An antibody Fv against a Psychromonas PTS component

The binder covers a surface made of helices, a short stretch of strand and nearby loops, where charged side chains lie among exposed backbone groups. It belongs to the N-acetylmuramic acid-specific EIIBC component of the Psychromonas PTS system, of which this sequence may be a single domain.

Target: MEETIQEVINAVGGKDNIDSCTNCMTRLRLSLKDKNNADHLQIKRISGVFGVIETDQQLQIVLGPGKAQKAAEVLKNLVA

Starting Fv: VH: QVQLQESGPGLVKPSETLSLTCTVSGFPISEYLSHWVRQAPGKGLEWLGVIYAGGRTVYNTPFTSRLTISVDTSKNQFSLKLSSVTAADTAVYYCARLPRLDPAHWGQGTLVTVSS VL: EIVLTQSPDFQSVTPKEKVTITCRASQSVSNKLHWYQQKPDQSPKLLIKHASTLESGIPSRFSGSGSGTDFTLTINSLEAEDAATYYCQQDFRRPYTFGQGTKLEIK

Backbone model:
């Protein structure tokens, strides 16, 4: 998990580009300082990522059932 | 709705240990970073430290030898112990979530007076 | 440790006027700079997060700007209820730090 989330951090523009992190059952939900610094193709190539969804307010990384809460916990450990 | 509430003794003698508990409702503390901040009367705010969901702690440098932050996820509580207190530790103590990655929320604060 | 220096320490202001408060960081904090309002005997209240994002429920007369080392909190058309002490706070790098505060009073 930690290696996967470090790859996610790098692909979204580094830890300084992340403003918030939450999750639902299947998705890691990020607010970014600058959405243009996220590389959607790089994110999608990460092992364990099933998809990437961008809304006006969030970048959502689909990790599947049972993974998203732990992913958020790991991300906060690495970023904050 | 989220609520954080500090509790503990309001008076502590010099050289003893200050002990506080933050009781959280509305959200599991296992999903958020839990912080302690204090404010001496008439002074500014001072960050004391944080406990991560997994139990890792980070303390502000002056407090590394005296401060312990701990968590009890079954009670949705986290705690502060500050040993060897002096009058300089008199302050209002807040538990809080801070806005780096989490929605911000502050407890109402509890005054702890260190006096002989 | 990143030191945040606010200016001014104190300001007496007339209602309806525009107020600016500055916060200067000793090192870059990117956009990880937040503004709080604190009234006597109350906990700090978040106004602005990430330099410029208005917190939900905060009146639109409050705004924030800046990045890196130089940040500004602006109150457009001051109201009497805005009399308080204002703090900037960074959480870019531990230890997290606060500015020394700016007290606003109404003339």
């Amino acid at each position: 998990m930690e290696e996967t989330i470090q790859e996610v951090i790098n692909a979204v523009g580094g830890k300084d580009n992340i403003d918030s992190c939450t999750n639902c059952m299947t998705r890691l939900r990020l607010s970014l300082k600058d959405k243009n610094n996220a590389d959607h193709l790089q994110i999608k190539r990460i092992s364990g990522v099933f998809g990437v969804i961008e809304t006006d307010q969030q970048l959502q990384i689909v990790l599947g059932p049972g993974k998203a809460q732990k992913a958020a916990e790991v991300l906060k450990n690495l970023v904050a | 709705q989220v609520q954080l509430q500090e509790s503990g003794p309001g008076l502590v003698k010099p050289s003893e240990t200050l002990s506080l508990t933050c009781t959280v409702s509305g959200f599991p503390i296992s999903e958020y970073l839990s912080h302690w901040v204090r404010q001496a009367p008439g002074k500014g705010l001072e960050w004391l430290g944080v406990i991560y969901a997994g139990g890792r702690t980070v303390y502000n440098t002056p407090f590394t030898s005296r401060l312990t932050i701990s968590v009890d996820t079954s009670k949705n509580q986290f705690s502060l112990k500050l040993s060897s207190v002096t009058a300089a530790d008199t302050a209002v103590y807040y538990c809080a979530r801070l806005p780096r990655l989490d929605p911000a929320h502050w407890g109402q604060g509890t005054l702890v007076t260190v006096s002989s | 440790e990143i030191v945040l220096t606010q200016s001014p320490d104190f300001q007496s202001v007339t209602p309806k006027e525009k107020v600016t408060i500055t916060c200067r960081a000793s090192q870059s904090v990117s956009n990880k700079l937040h503004w709080y309002q604190q009234k006597p005997d109350q906990s700090p209240k978040l106004l602005i997060k990430h330099a410029s994002t208005l917190e939900s429920g905060i009146p639109s007369r409050f705004s924030g700007s800046g990045s890196g080392t130089d940040f500004t909190l602006t109150i457009n058309s001051l109201e009497a209820e805005d009399a308080a002490t204002y703090y900037c706070q960074q959480d870019f790098r531990r230890p997290y730090t606060f500015g020394q505060g700016t007290k606003l009073e109404i003339k």

Numbering is sequential along each chain and follows no antibody scheme. All structures and outcomes come from comparing computed models, and none is measured. Each trial alters the parent sequence, meaning the best design so far.

1. Problem: Heavy-chain Leu101 rests against target Ser20, Lys76 and Val79, and pairs its backbone with that of Cys21. Is arginine in its place worth trying? Solution: Probably not; binding is predicted to fall sharply, and leucine stays. The variant has no reliable modelled position. A long, charged side chain probably fits poorly in this snug site beside a lysine.

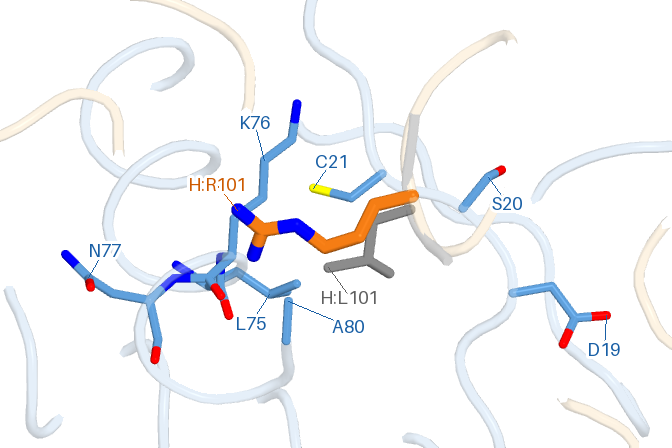
Arginine (orange) in place of heavy-chain Leu101 (gray), overlaid on the parent pose, with target residues including Ser20, Cys21 and Lys76 (blue). The close-ups each come from a single predicted structure, whose polar contacts are dashed; the text follows the consensus of the predictions, so the two can differ.

2. Problem: Light-chain Phe92 lies against target Asp16. Should we expect histidine in its place to leave binding intact, or change it? Solution: The prediction is a change for the better, and the edit joins the parent sequence. Histidine only grazes Asp16, so the benefit may come from removing a greasy ring from beside a carboxylate.

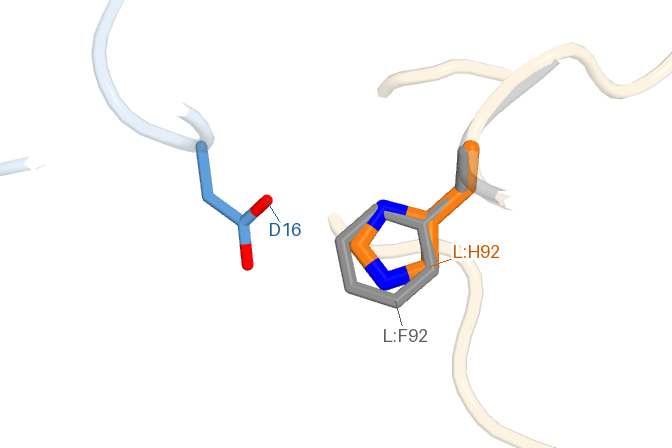
Histidine in place of light-chain Phe92, with target Asp16.

3. Problem: Heavy-chain Gly54 hydrogen-bonds through its backbone to target Glu73. In which direction does asparagine in its place push binding? Solution: Upward, by prediction, and the edit is kept. Asn54 hydrogen-bonds to target Asn77, as does heavy-chain Arg56, while heavy-chain Leu101 gains contact with target Ala80. The amide plausibly offers the helix a partner that glycine cannot.

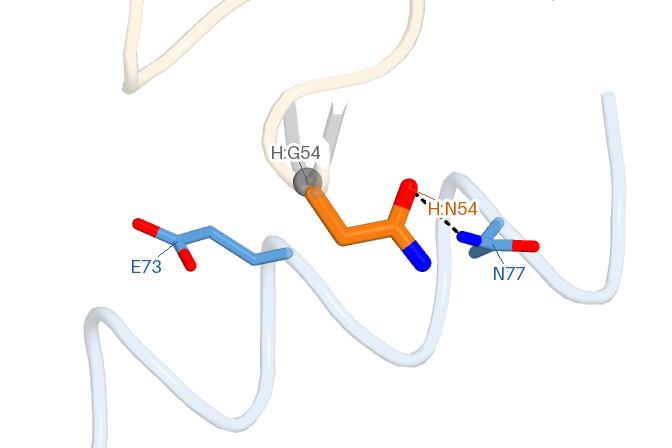
Asparagine in place of heavy-chain Gly54, with target Glu73 and Asn77.

4. Problem: Light-chain Arg94 hydrogen-bonds to the backbone of target Ala80. With histidine in its place, does binding go down? Solution: No, predicted binding goes up, and histidine is carried forward. It makes the same bond, while heavy-chain Leu101 loses touch with Ala80. A compact donor seems sufficient, though the contacts do not explain the gain.

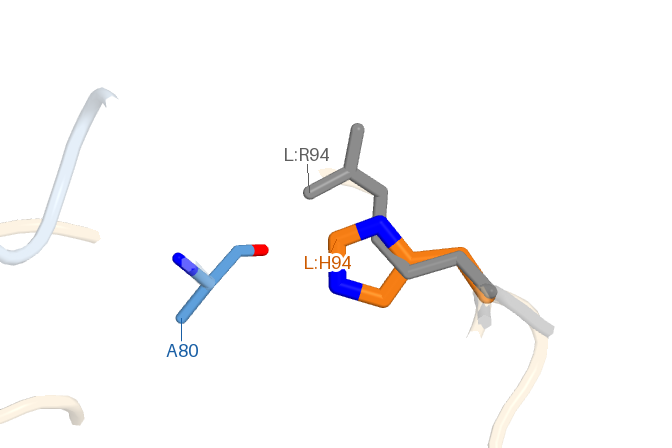
Histidine in place of light-chain Arg94, with target Ala80.

5. Problem: Heavy-chain Asn54 hydrogen-bonds to target Asn77. True or false: serine in its place strengthens binding? Solution: False; predicted binding gets far weaker, and asparagine stays. No dependable complex emerges. Serine may be too short to reach Asn77, although that alone hardly explains so large a loss, since glycine allows a complex.

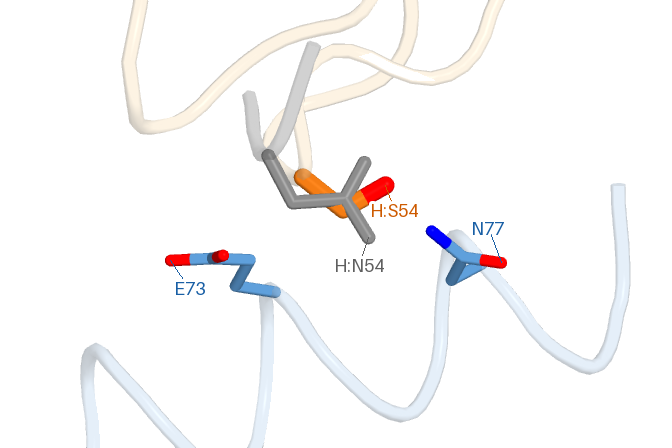
Serine in place of heavy-chain Asn54, overlaid on the parent pose, with target Glu73 and Asn77.

6. Problem: Heavy-chain Tyr32 only brushes target Lys76. Is leucine in its place worthwhile? Solution: Probably not; binding is predicted to fall, so tyrosine remains. Leucine brushes Lys76 just as lightly, leaving the loss unexplained by target contacts. The ring may help support the surrounding loops.

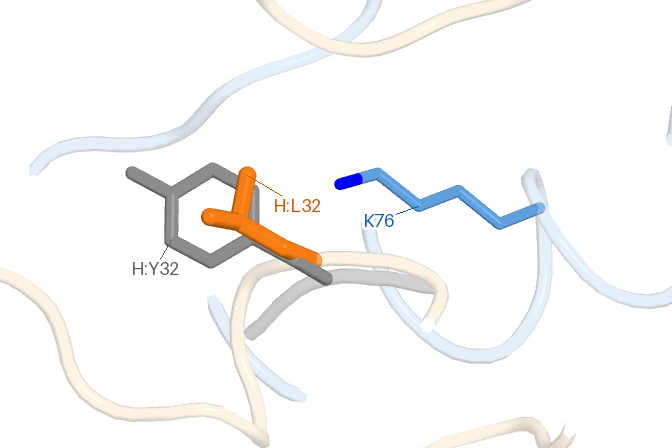
Leucine in place of heavy-chain Tyr32, with target Lys76.

7. Problem: Heavy-chain Glu31 touches target Gln69 and hydrogen-bonds through its backbone to Lys76. Should isoleucine in its place leave binding intact, or change it? Solution: Predicted binding is left about intact, and the parent sequence stands. The Gln69 contact goes but the backbone bond persists, suggesting that this side chain matters little.

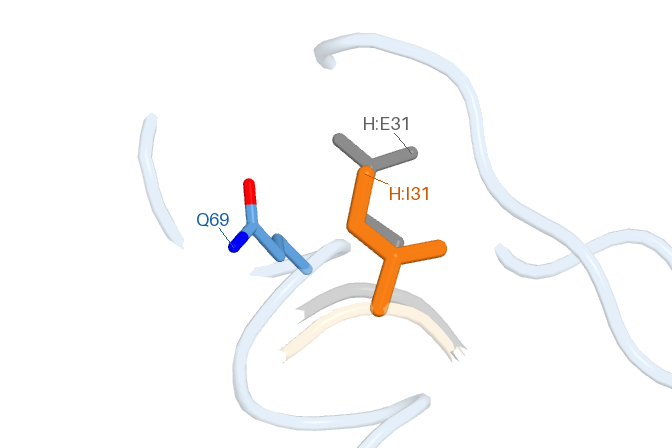
Isoleucine in place of heavy-chain Glu31, with target Gln69.

8. Problem: Heavy-chain Arg100 hydrogen-bonds to the backbone of target Lys15 and Ile18. Which way does phenylalanine in its place push binding? Solution: Steeply downward in the prediction, so arginine stays. The ring settles against target Val79 and Ala80 instead. Heavy-chain Leu101 gains a backbone bond to target Asp19, but heavy-chain Asn54 and Arg56 lose bonds to target Asn77. Removing arginine's donors apparently disturbs the wider interface.

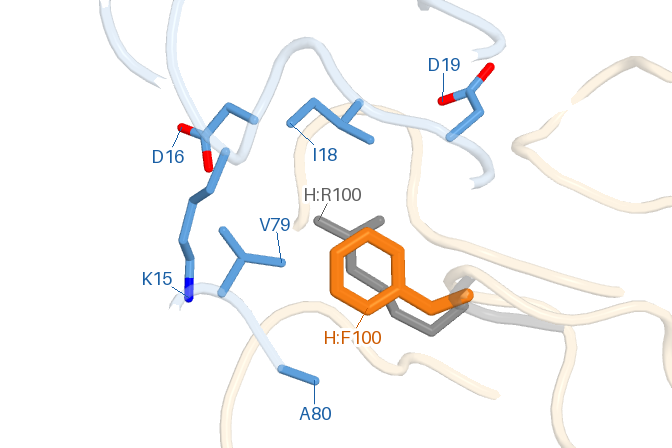
Phenylalanine in place of heavy-chain Arg100, with target Lys15, Ile18, Val79 and Ala80.

9. Problem: With glycine in place of heavy-chain Arg100, the partner of the target's Lys15 and Ile18 backbone, does binding drop? Solution: Yes, a large drop is predicted, and the edit is discarded. The binder cannot be placed with confidence. Since both a bulky ring and no side chain fare badly, the missing hydrogen bonds are the likely common cause.

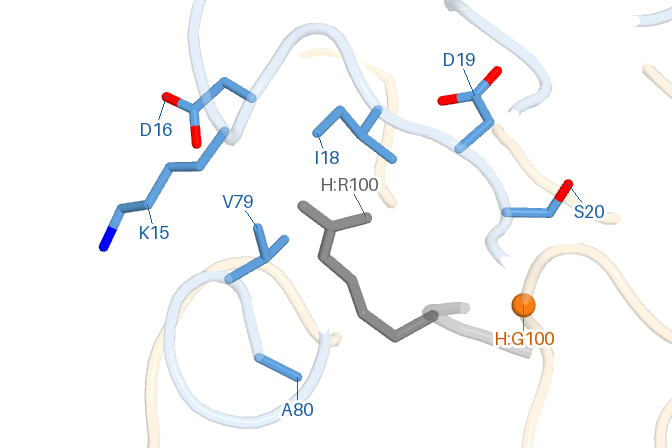
Glycine in place of heavy-chain Arg100, overlaid on the parent pose, with target Lys15 and Ile18.

10. Problem: Light-chain Lys32 forms a salt bridge with target Asp19, leans on Asp16 and hydrogen-bonds to the backbone of Asp16 and Ile18. True or false: arginine in its place strengthens binding? Solution: False; computed binding gets much weaker, and lysine stays. Arginine keeps the polar contacts and adds a salt bridge to Asp16, which light-chain Ser30 now also reaches. However, light-chain Asn31 loses its bond to target Asp19, light-chain Arg93 its bridge to Asp16, and heavy-chain Asn54 its bond to target Asn77. The larger head group may displace its neighbours.

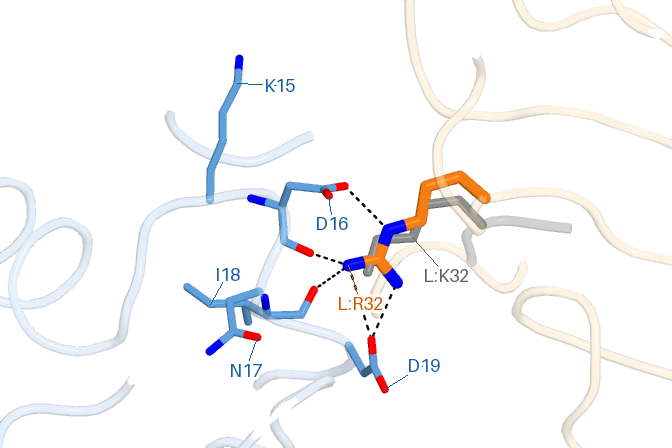
Arginine in place of light-chain Lys32, with target Asp16, Ile18 and Asp19.

11. Problem: Light-chain Arg93 forms a salt bridge with target Asp16 and sits near the target's positive Lys15. Is lysine in its place worth it? Solution: Not for binding; little change is expected, and the edit is not adopted. Lysine makes no lasting target contact, and heavy-chain Tyr52 stops resting on target Ala80. Losing an attraction and a repulsion together may roughly cancel out.

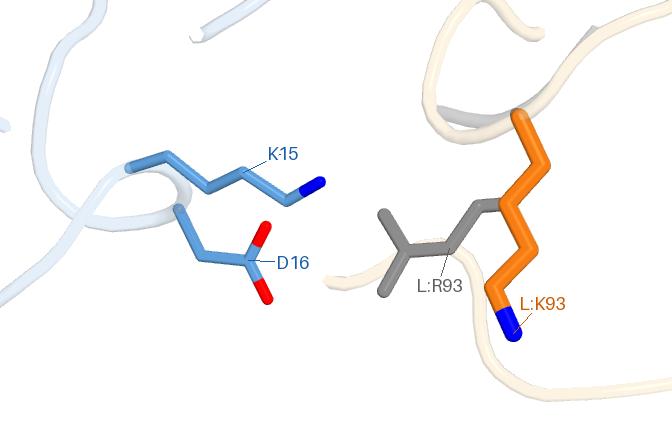
Lysine in place of light-chain Arg93, with target Lys15 and Asp16.

12. Problem: Heavy-chain Pro28 has no regular target partner, while light-chain Arg93 lies by target Lys15 and Asp16. Should serine in place of Pro28, together with asparagine in place of Arg93, preserve binding or change it? Solution: Predicted binding changes for the better, and both edits enter the parent sequence. Neither new residue holds on to the target, but light-chain His92 gains a hydrogen bond to Asp16. That bond may contribute, though neither edit can be credited alone.

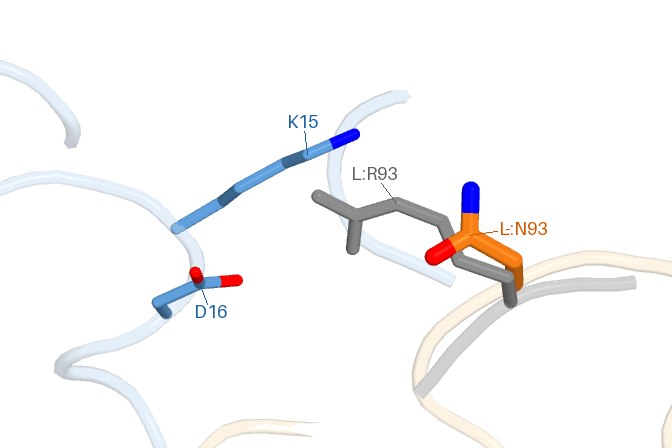
Asparagine in place of light-chain Arg93, with target Lys15 and Asp16.

13. Problem: In this updated parent sequence, heavy-chain Arg100 still bonds to the backbone of target Lys15 and Ile18. In which direction does glycine in its place push binding now? Solution: Far downward again, by prediction, and arginine is retained. Once more no trustworthy arrangement appears, so the latest edits do not seem to lessen the reliance on arginine.

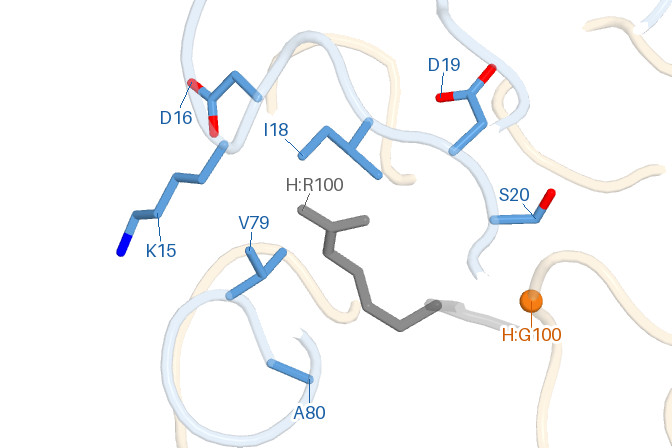
Glycine in place of heavy-chain Arg100, overlaid on the updated parent pose, with target Lys15 and Ile18.

14. Problem: Heavy-chain Leu33 presses on target Lys76; light-chain Asn31 hydrogen-bonds to target Asp19 and touches target Lys33. With aspartate in place of Leu33 and leucine in place of Asn31, does binding go down? Solution: Yes, modelled binding falls greatly, and neither edit is kept. The complex is too uncertain to read. Lost nonpolar contact with the lysine's stem, the lost amide bond, or both could be responsible.

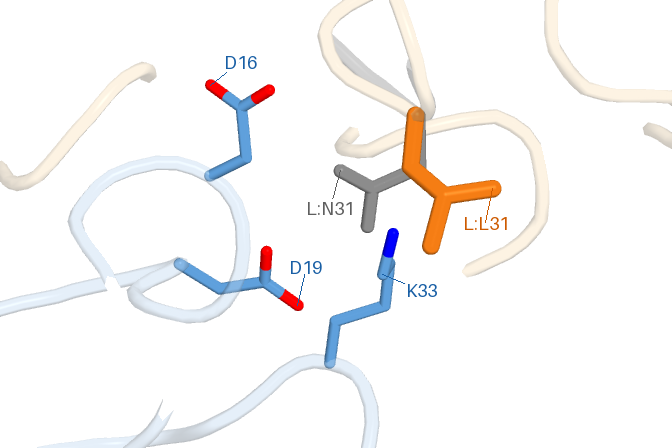
Leucine in place of light-chain Asn31, overlaid on the parent pose, with target Asp16, Asp19 and Lys33.

15. Problem: Heavy-chain Tyr52 lies across target Lys76, Asn77 and Ala80, and hydrogen-bonds to the Ala80 backbone. True or false: phenylalanine in its place strengthens binding? Solution: False; predicted binding is essentially unchanged, and tyrosine stays. Phenylalanine covers the same residues without the bond, while heavy-chain Leu101 loses contact with target Ile18. The ring appears to matter more than its hydroxyl.

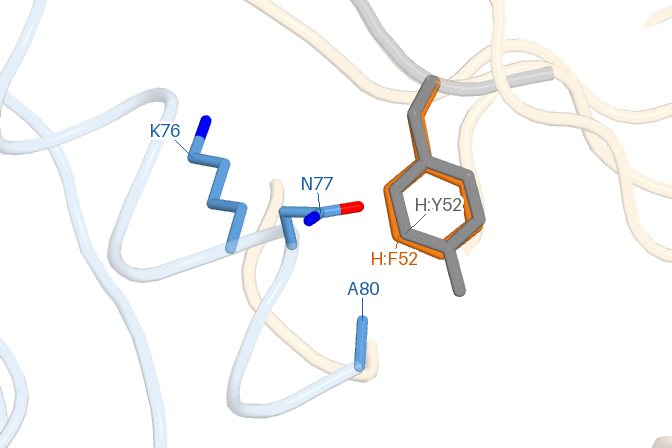
Phenylalanine in place of heavy-chain Tyr52, with target Lys76, Asn77 and Ala80.

16. Problem: Heavy-chain Asp102 forms a salt bridge with target Lys76. Is glycine in its place worth making? Solution: Probably not; binding is predicted to fall heavily, so aspartate remains. The variant finds no convincing position. Lys76, surrounded by binder side chains, probably needs a countercharge, and glycine may also loosen the loop.

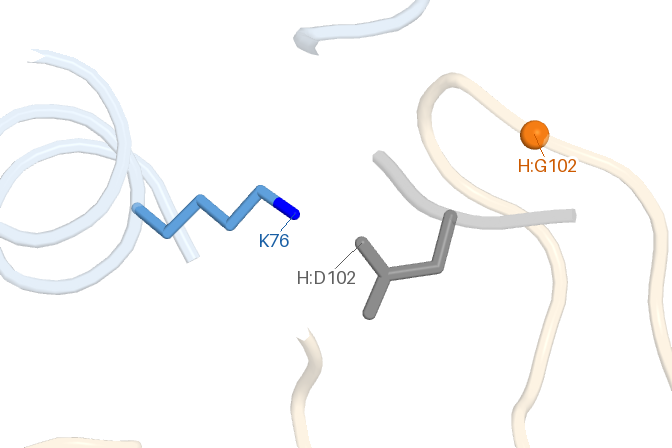
Glycine in place of heavy-chain Asp102, overlaid on the parent pose, with target Lys76.

17. Problem: Heavy-chain Arg56 hydrogen-bonds to the side chain and backbone of target Asn77, and light-chain Tyr96 just reaches target Ala80. Should glycine in place of each leave binding intact, or change it? Solution: The predicted change is much for the worse, and both edits are dropped. The model settles on no clear complex. Lost bonds to Asn77 or lost structural support from the tyrosine could be the cause; this trial cannot separate them.

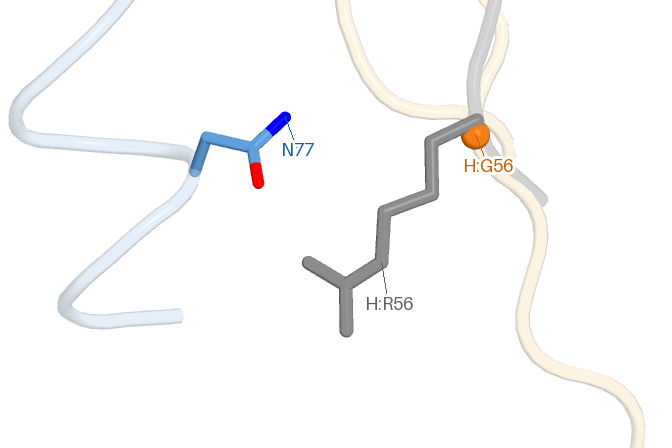
Glycine in place of heavy-chain Arg56, overlaid on the parent pose, with target Asn77.

18. Problem: Light-chain Ser30 hydrogen-bonds to target Lys33. Where does asparagine in its place push binding? Solution: Nowhere much; predicted binding stays put, and so does the parent sequence. Asparagine keeps the bond and also touches target Asp16, suggesting that either small polar residue serves.

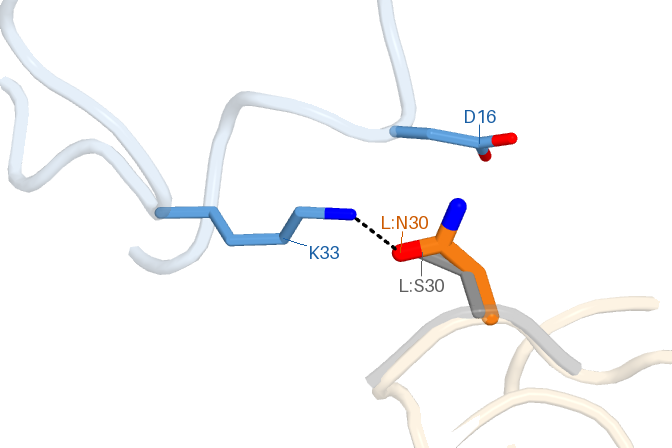
Asparagine in place of light-chain Ser30, with target Asp16 and Lys33.

The best design of the series comes from trial 12: VH: QVQLQESGPGLVKPSETLSLTCTVSGFSISEYLSHWVRQAPGKGLEWLGVIYANGRTVYNTPFTSRLTISVDTSKNQFSLKLSSVTAADTAVYYCARLPRLDPAHWGQGTLVTVSS VL: EIVLTQSPDFQSVTPKEKVTITCRASQSVSNKLHWYQQKPDQSPKLLIKHASTLESGIPSRFSGSGSGTDFTLTINSLEAEDAATYYCQQDHNHPYTFGQGTKLEIK

It carries heavy-chain Ser28 and Asn54 with light-chain His92, Asn93 and His94. Its interface is modelled confidently, and its predicted binding is far better than that of the start.

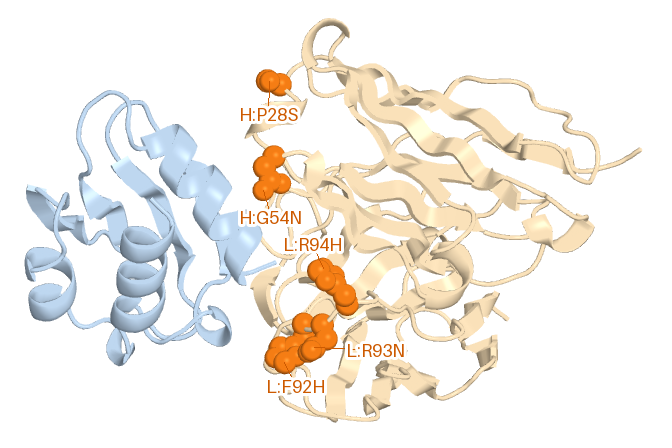
The whole final complex, with the target pale blue, the binder pale orange and side chains that differ from the start as orange spheres.

The predictions favor a heavy-chain CDR3 with Arg100 donating hydrogen bonds to the target backbone, nonpolar Leu101 fitting between strand and helix, and acidic Asp102 meeting target Lys76. Around target Asn77, they favor an aromatic ring at heavy-chain position 52, probably arginine at 56, and asparagine at 54, although its bond is not evident in the final model.

On the light-chain side, they favor lysine at 32 facing target Asp19, and histidines at 92 and 94 by target Asp16 and Ala80. Light-chain positions 30 and 93 and heavy-chain position 31 tolerate the replacements tried. The predictions argue against glycine at heavy-chain 100 or 102, a phenyl ring at 100, arginine at 101, serine at 54 and leucine at 32, and against assuming that arginine can stand in for light-chain Lys32 simply because the charge matches.